The target is bacterial holo-[acyl-carrier-protein] synthase.

Target sequence: MILGLGIDLVHIPRVEKAVNRWGEKFLSRVFTSEECSYCLKHKQPAQGLALRFAAKEACSKALGTGMRLGVTWRQMAIAHEPSGKPVLHLSGSALKKATDLGANNWHVSLSHEGEYATAVVIMSGQLVSERKGRSDTILN

Starting nanobody (VHH), numbered sequentially along the chain: EVKLVESGGGLVQPGGSLRLSCAASGSGANFISMGWYRQTPGKQRDLVADIKGRVSKNYGDSVKGRFTISRDNTKNTVYLQMNSLKPEDTAVYYCYGRRLGEPPYWGQGTQVTVSS

Predicted complex (target, then binder):
Amino acid sequence: MILGLGIDLVHIPRVEKAVNRWGEKFLSRVFTSEECSYCLKHKQPAQGLALRFAAKEACSKALGTGMRLGVTWRQMAIAHEPSGKPVLHLSGSALKKATDLGANNWHVSLSHEGEYATAVVIMSGQLVSERKGRSDTILN
Amino acid sequence: EVKLVESGGGLVQPGGSLRLSCAASGSGANFISMGWYRQTPGKQRDLVADIKGRVSKNYGDSVKGRFTISRDNTKNTVYLQMNSLKPEDTAVYYCYGRRLGEPPYWGQGTQVTVSS
């Protein structure tokens, strides 16, 4: 069951300008050290940073909170599987809000074209069962 | 205009130590990476060390284990602690800084001479 959905579109130069204006103050507020290290190794670091910025915005929309109610940028971290597939890791208040929503899975997809980066986040949940006398297995 | 000013160079005996500093001044001195290259006459500049963000440090093979780069973002300053100096470390040391989407900015250089 889909419990939340968010999309965001980011102009990559906007993130580039924020980094150039605010430096580590911006980077450390929005991104984890791992995210920064990953993005800064590439030829076009601004693209990777903008994709993650969009993903965090999309995630905050999927949670229904925005960057409020204790939800912060660094609590919504983007990592990659060995295949290169992006994965979303939640911590702190972001994880709590996802759990309060009834979600037990969350999904992210990233894309960029020209000067724009976009991300979609879906919060999903599974209802194990309310069957009487059944095992208390709650999750897959 | 952004300026990079190196200091701390000089003459030192083999086995000695020096600490180089590079202060960035002017508007827009928020570099995503800063570092040091060195050059001997007639040769290209070689990487000595750089730091990207606060966490990603990279060193040239000939200085690894002897040199340490650090950065103070509140002062827009990068430091190079050079220990166990050798005559082959003699060079002009250039500070550099990089912003996203722009070519590197270079300092004027500071001479380091390691000699008896």

All structures and changes in binding described here come from computation, and none has been measured.

The first step, L100Y in CDR3, is predicted to diminish binding. L100 rests against target E16, V19, P45 and A46, and its backbone hydrogen-bonds to target N20. With tyrosine, the binder cannot be placed reliably. The larger ring may fit this partly nonpolar patch poorly, and the starting design remains the baseline.

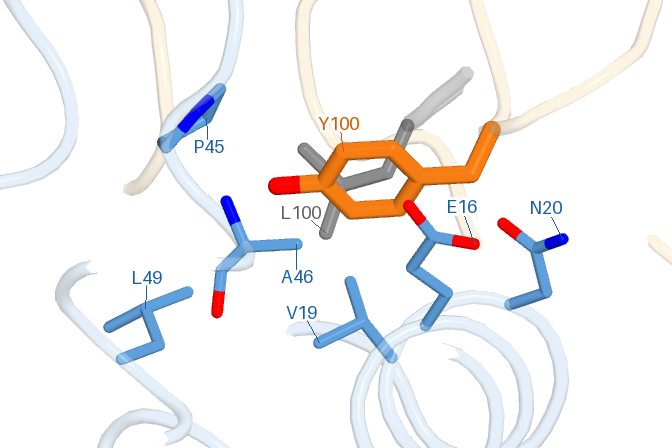
L100Y, with the old side chain in gray, the new one in orange, and target E16, V19, N20, P45, A46 and L49 in blue. Dashes in these pictures mark polar contacts in a single prediction; the text goes by what most predictions agree on, which may be fewer bonds.

K52L, in CDR2, also scores below the baseline. K52 lies against target L40, a seemingly good partner for leucine, yet the variant has no dependable docked structure. Lysine's reach or charged tip may matter, and it is retained.

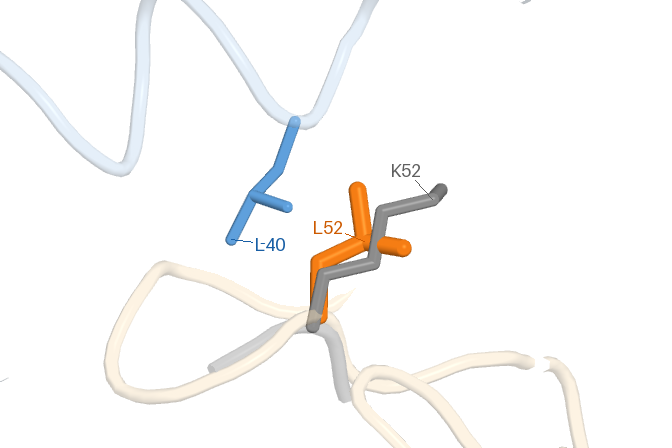
K52L beside target L40.

With R99H in CDR3, the nanobody is more likely to bind, by the model. Arginine and histidine both lean on target N20, so the contacts do not explain the gain. H99 joins the baseline.

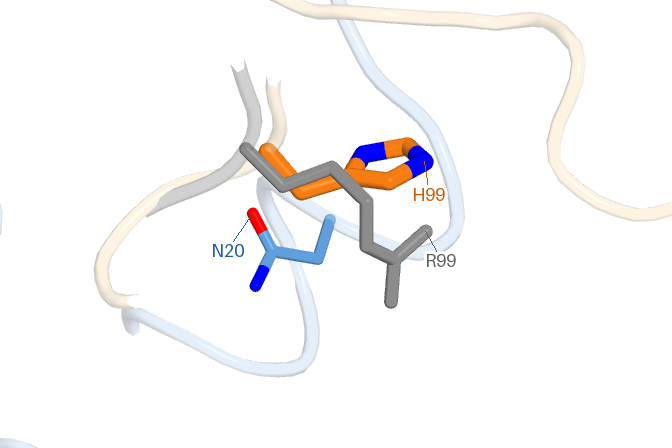
R99H next to target N20.

The CDR2 substitution G53S is predicted to be beneficial. Glycine only grazes target E24 and L40, whereas serine hydrogen-bonds to E24, whose carboxylate is a natural partner for a small donor. Binder I32 also gains contact with target G23 and L40, and binder V55 with target C36, suggesting a closer fit of both loops. S53 is carried forward.

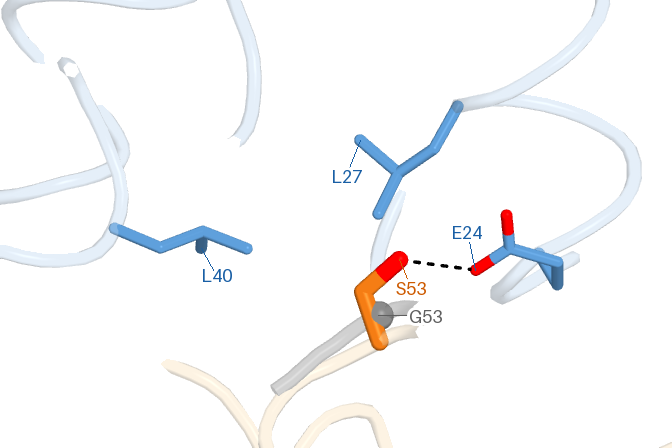
G53S with target E24, L27 and L40.

R54Y, at the next CDR2 position, is far inferior by the score. R54 lies along target E24 and forms a salt bridge with it. Tyrosine cannot supply that charge pairing, a possible cause of the loss, but the variant's placement is too uncertain to show what it does instead. The baseline keeps R54.

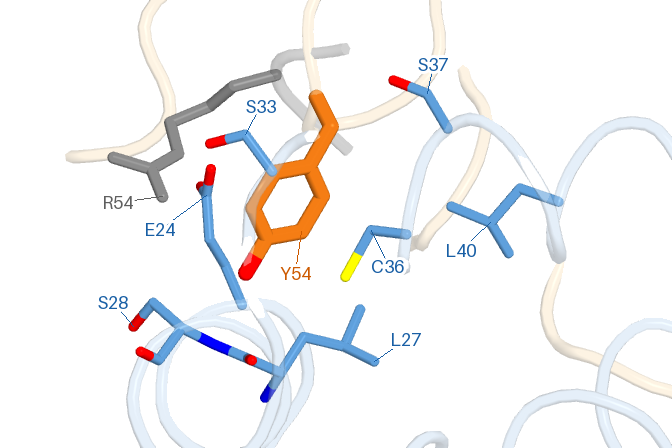
R54Y among target E24, L27, S28, S33, C36, S37 and L40.

H99K is predicted to diminish binding sharply. Lysine touches target N20 as histidine does, and binder N30 gains contact with target R21, but binder I32 loses target V19, G23 and L27. The cost may therefore arise indirectly, through loosened nonpolar packing in CDR1. H99 stays.

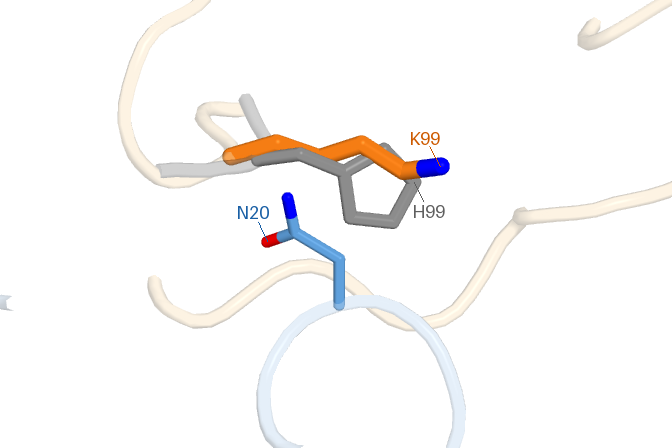
H99K alongside target N20.

G101R, in CDR3, leaves the design less likely to bind, by the model. Glycine scarcely reaches target E16, while arginine forms a salt bridge with it, and binder H99 adds a hydrogen bond to the backbone of target N20. These apparently favorable contacts do not account for the decline, and the substitution is dropped.

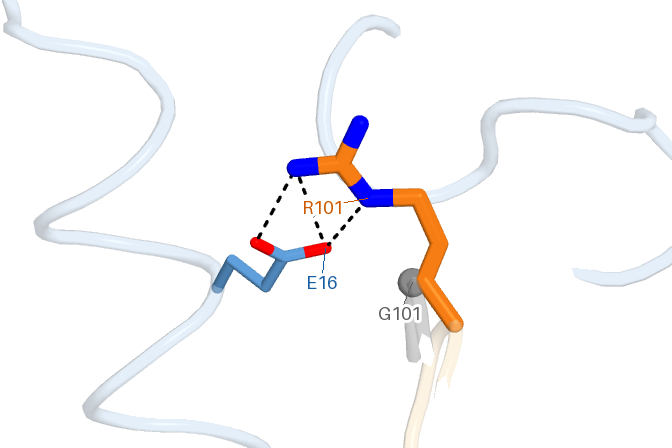
G101R facing target E16.

S53D is predicted to be strongly deleterious. It replaces the serine that hydrogen-bonds to target E24 with a carboxylate, and no reliable binding mode emerges. Repulsion between the two acidic side chains is a plausible reason. Serine is kept.

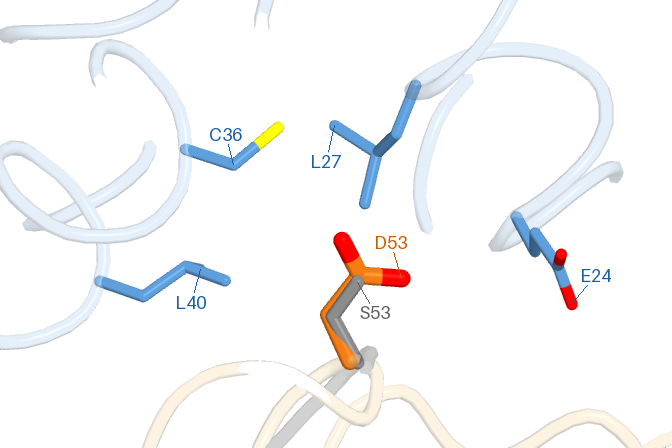
S53D near target E24, L27, C36 and L40.

The next step combines S33T in CDR1, R54Y in CDR2 and G101R in CDR3, and it scores above the baseline. Binder position 33 has no persistent target contact as either serine or threonine. Y54 trades the salt bridge with target E24 for a hydrogen bond, spreads across target E24, L27, S33, C36, S37 and L40, and makes a backbone hydrogen bond to S37. An aromatic ring with a hydroxyl tip is chemically suited to such a mixed helical surface. R101 lies against target E16 and forms a salt bridge where glycine hardly made contact.

Elsewhere, binder N30 meets target W22, and binder K52 hydrogen-bonds to the backbone of target L40. Binder V55 shifts from target S33 and C36 to L40, while binder I32 loses target L27. R54Y and G101R each scored below this same baseline alone, so the substitutions appear to depend on one another. T33 might help position the loops, but it is not tested separately and no single change can take the credit. All three enter the baseline.

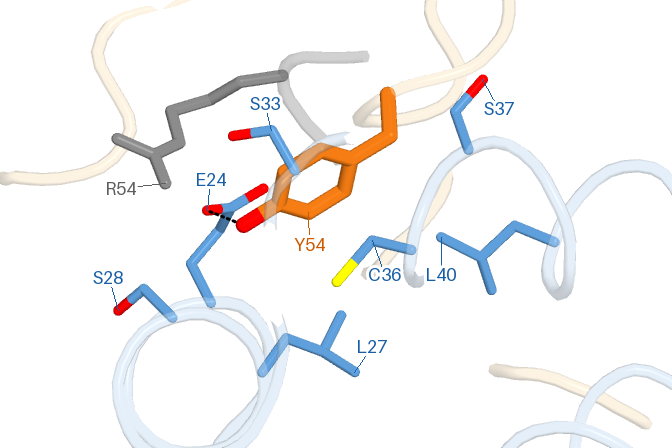
R54Y within the combined step, with target E24, L27, S28, S33, C36, S37 and L40.

H99K, applied to this baseline, is predicted to boost binding. Both residues rest on target N20 and hydrogen-bond to its backbone, and binder L100 loses contact with target A46, so the contacts offer no clear reason for the gain. This time, however, binder I32 keeps its packing, which may be why the earlier penalty is absent. K99 is adopted.

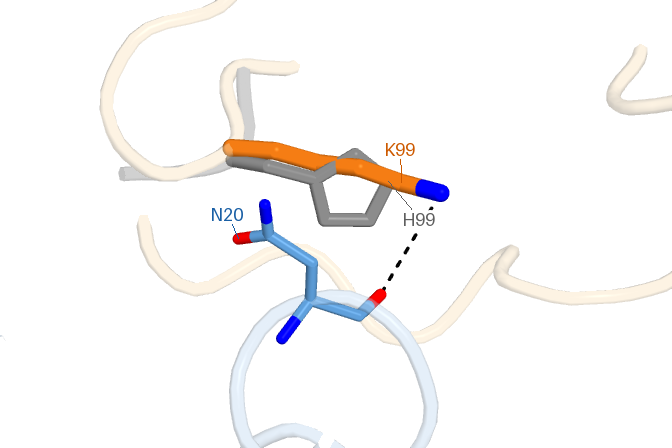
H99K in the later background, beside target N20.

Y54S is inferior by the score. The broad footprint of tyrosine, from target E24 to L40, shrinks to a glancing contact with E24. Binder S53 regains its hydrogen bond to target E24, binder V55 moves from target L40 and K41 to S33 and C36, and binder E102 loses a hydrogen bond to target N20. The large ring seems to hold CDR2 in a better position in this background, and Y54 remains.

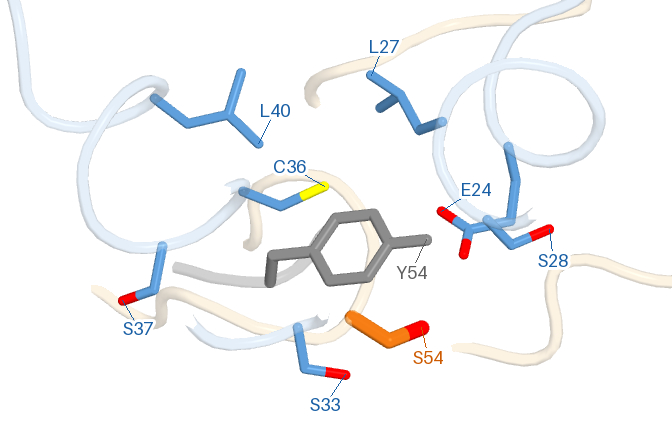
Y54S with target E24, L27, S28, S33, C36, S37 and L40.

L100Y, repeated on the current baseline, is predicted to be deleterious. Tyrosine preserves leucine's contacts with target E16, V19 and P45 and the backbone hydrogen bond to target N20, but the bond between binder E102 and N20 disappears. Accommodating the ring may disturb the rest of CDR3. Leucine is retained.

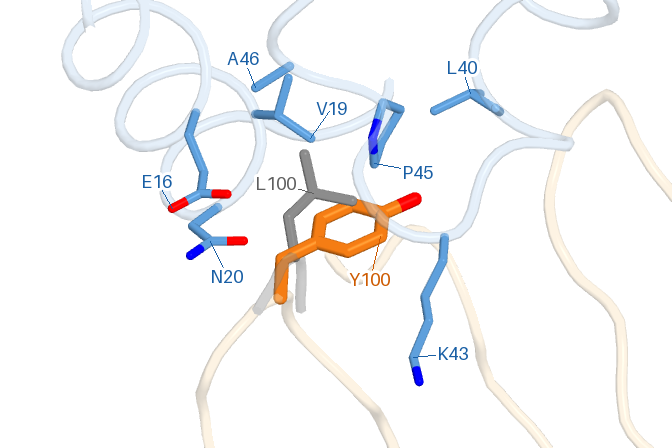
L100Y surrounded by target E16, V19, N20, L40, K43, P45 and A46.

E102L, in CDR3, is predicted to be neutral. Glutamate hydrogen-bonds to target N20, which leucine only brushes. The bond thus appears dispensable, and its loss alone is unlikely to explain the two preceding results. The baseline is unchanged.

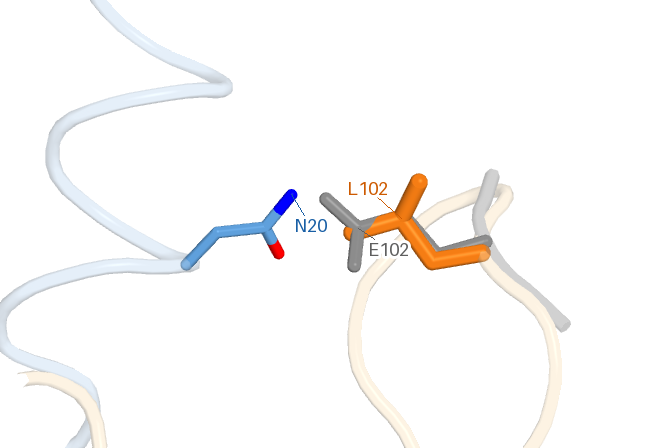
E102L next to target N20.

With L100Q, the design is much less likely to bind, by the model. Leucine covers target E16, V19 and P45, whereas the glutamine variant cannot be docked with any certainty. The two side chains are similar in size, which suggests that a polar amide is ill suited to the nonpolar surface of V19 and P45. The substitution is discarded.

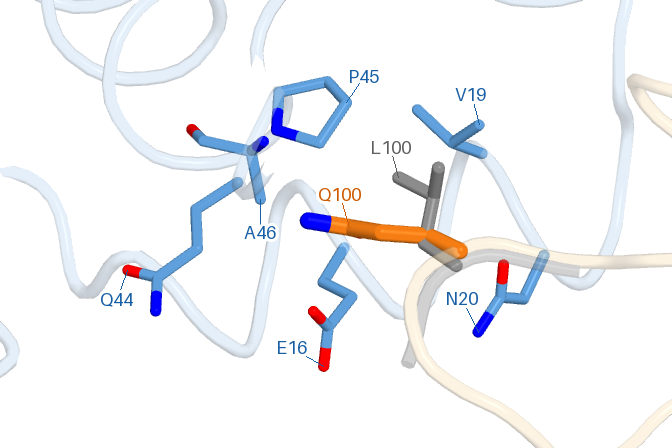
L100Q superimposed on the earlier design's pose, with target E16, V19, N20, Q44, P45 and A46.

G28H, in CDR1, scores about level with the baseline. Glycine makes only marginal contact with target N20 and R21, while histidine lies against R21 and hydrogen-bonds to it. Meanwhile, binder N30 loses its hydrogen bond to the R21 backbone, and binder I32 parts from target G23. The gains and losses may cancel, and G28 stays.

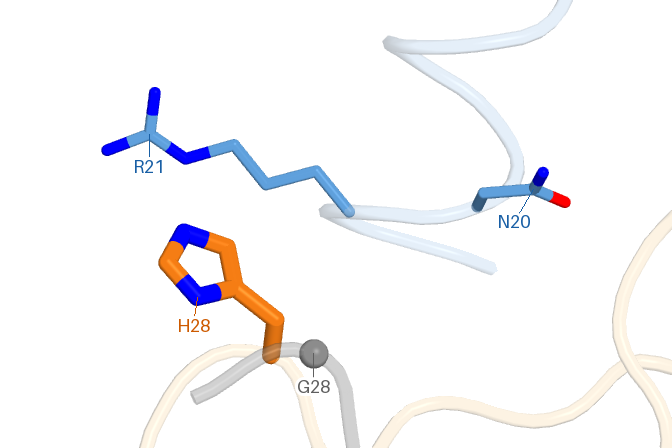
G28H near target N20 and R21.

L100V is predicted to diminish binding. Valine keeps the contacts with target E16 and P45 and the backbone hydrogen bond to target N20, but no longer reaches target V19. Binder R101 also loses its packing against E16, although binder S53 gains a hydrogen bond to target E24. Valine is probably too short, implying that this site needs the reach of leucine as well as its nonpolar character. L100 is kept.

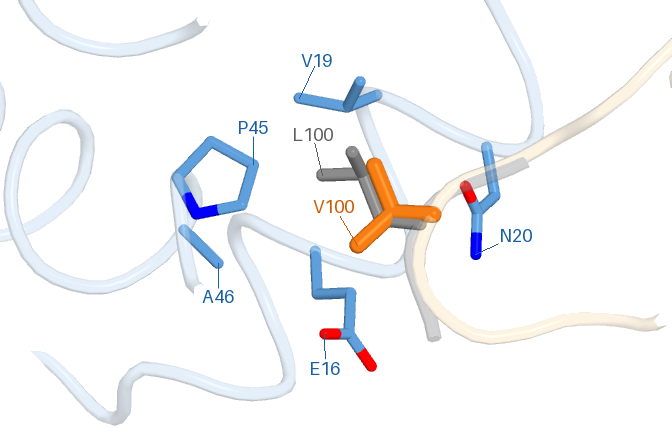
L100V among target E16, V19, N20, P45 and A46.

The best design overall carries S33T, G53S, R54Y, R99K and G101R. It scores far above the starting nanobody, and its interface is predicted with confidence.

Final sequence: EVKLVESGGGLVQPGGSLRLSCAASGSGANFITMGWYRQTPGKQRDLVADIKSYVSKNYGDSVKGRFTISRDNTKNTVYLQMNSLKPEDTAVYYCYGRKLREPPYWGQGTQVTVSS

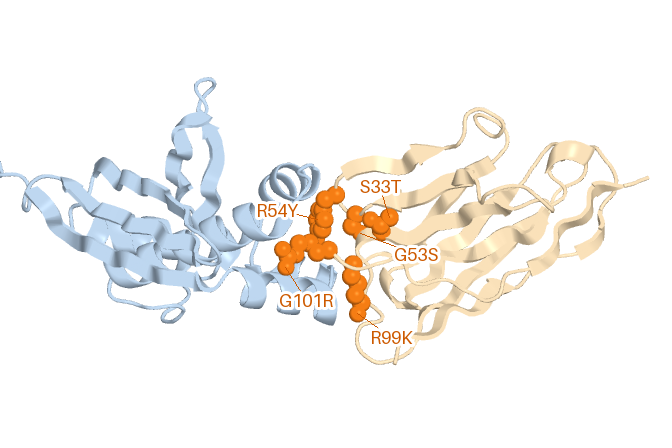
The whole final complex, with the target in pale blue, the binder in pale orange, and side chains that differ from the start as orange spheres.

Against this target, the predictions favor a medium-sized aliphatic side chain at binder position 100, covering target V19 and P45 while its backbone bonds to target N20. Flanking it, K99 bonds to the N20 backbone and R101 pairs with target E16. In CDR2, they favor tyrosine at 54 across the target surface from E24 to L40, with binder K52 and V55 also meeting L40. The preferences at 54, 99 and 101 are conditional: Y54 and R101 improve the design when introduced together with T33, and K99 surpasses histidine only afterward.

A small, uncharged polar residue suits binder position 53, although its bond to target E24 is absent from the final interface, where framework N73 bonds to that residue. In CDR1, N30 contacts target R21 and W22, and I32 supplies nonpolar packing on target V19, G23 and L40, though neither is varied. Binder positions 28 and 102 tolerate the substitutions tried. The predictions disfavor an acidic residue at 53, leucine at 52, serine in place of Y54, and a bulkier, shorter or polar replacement for L100.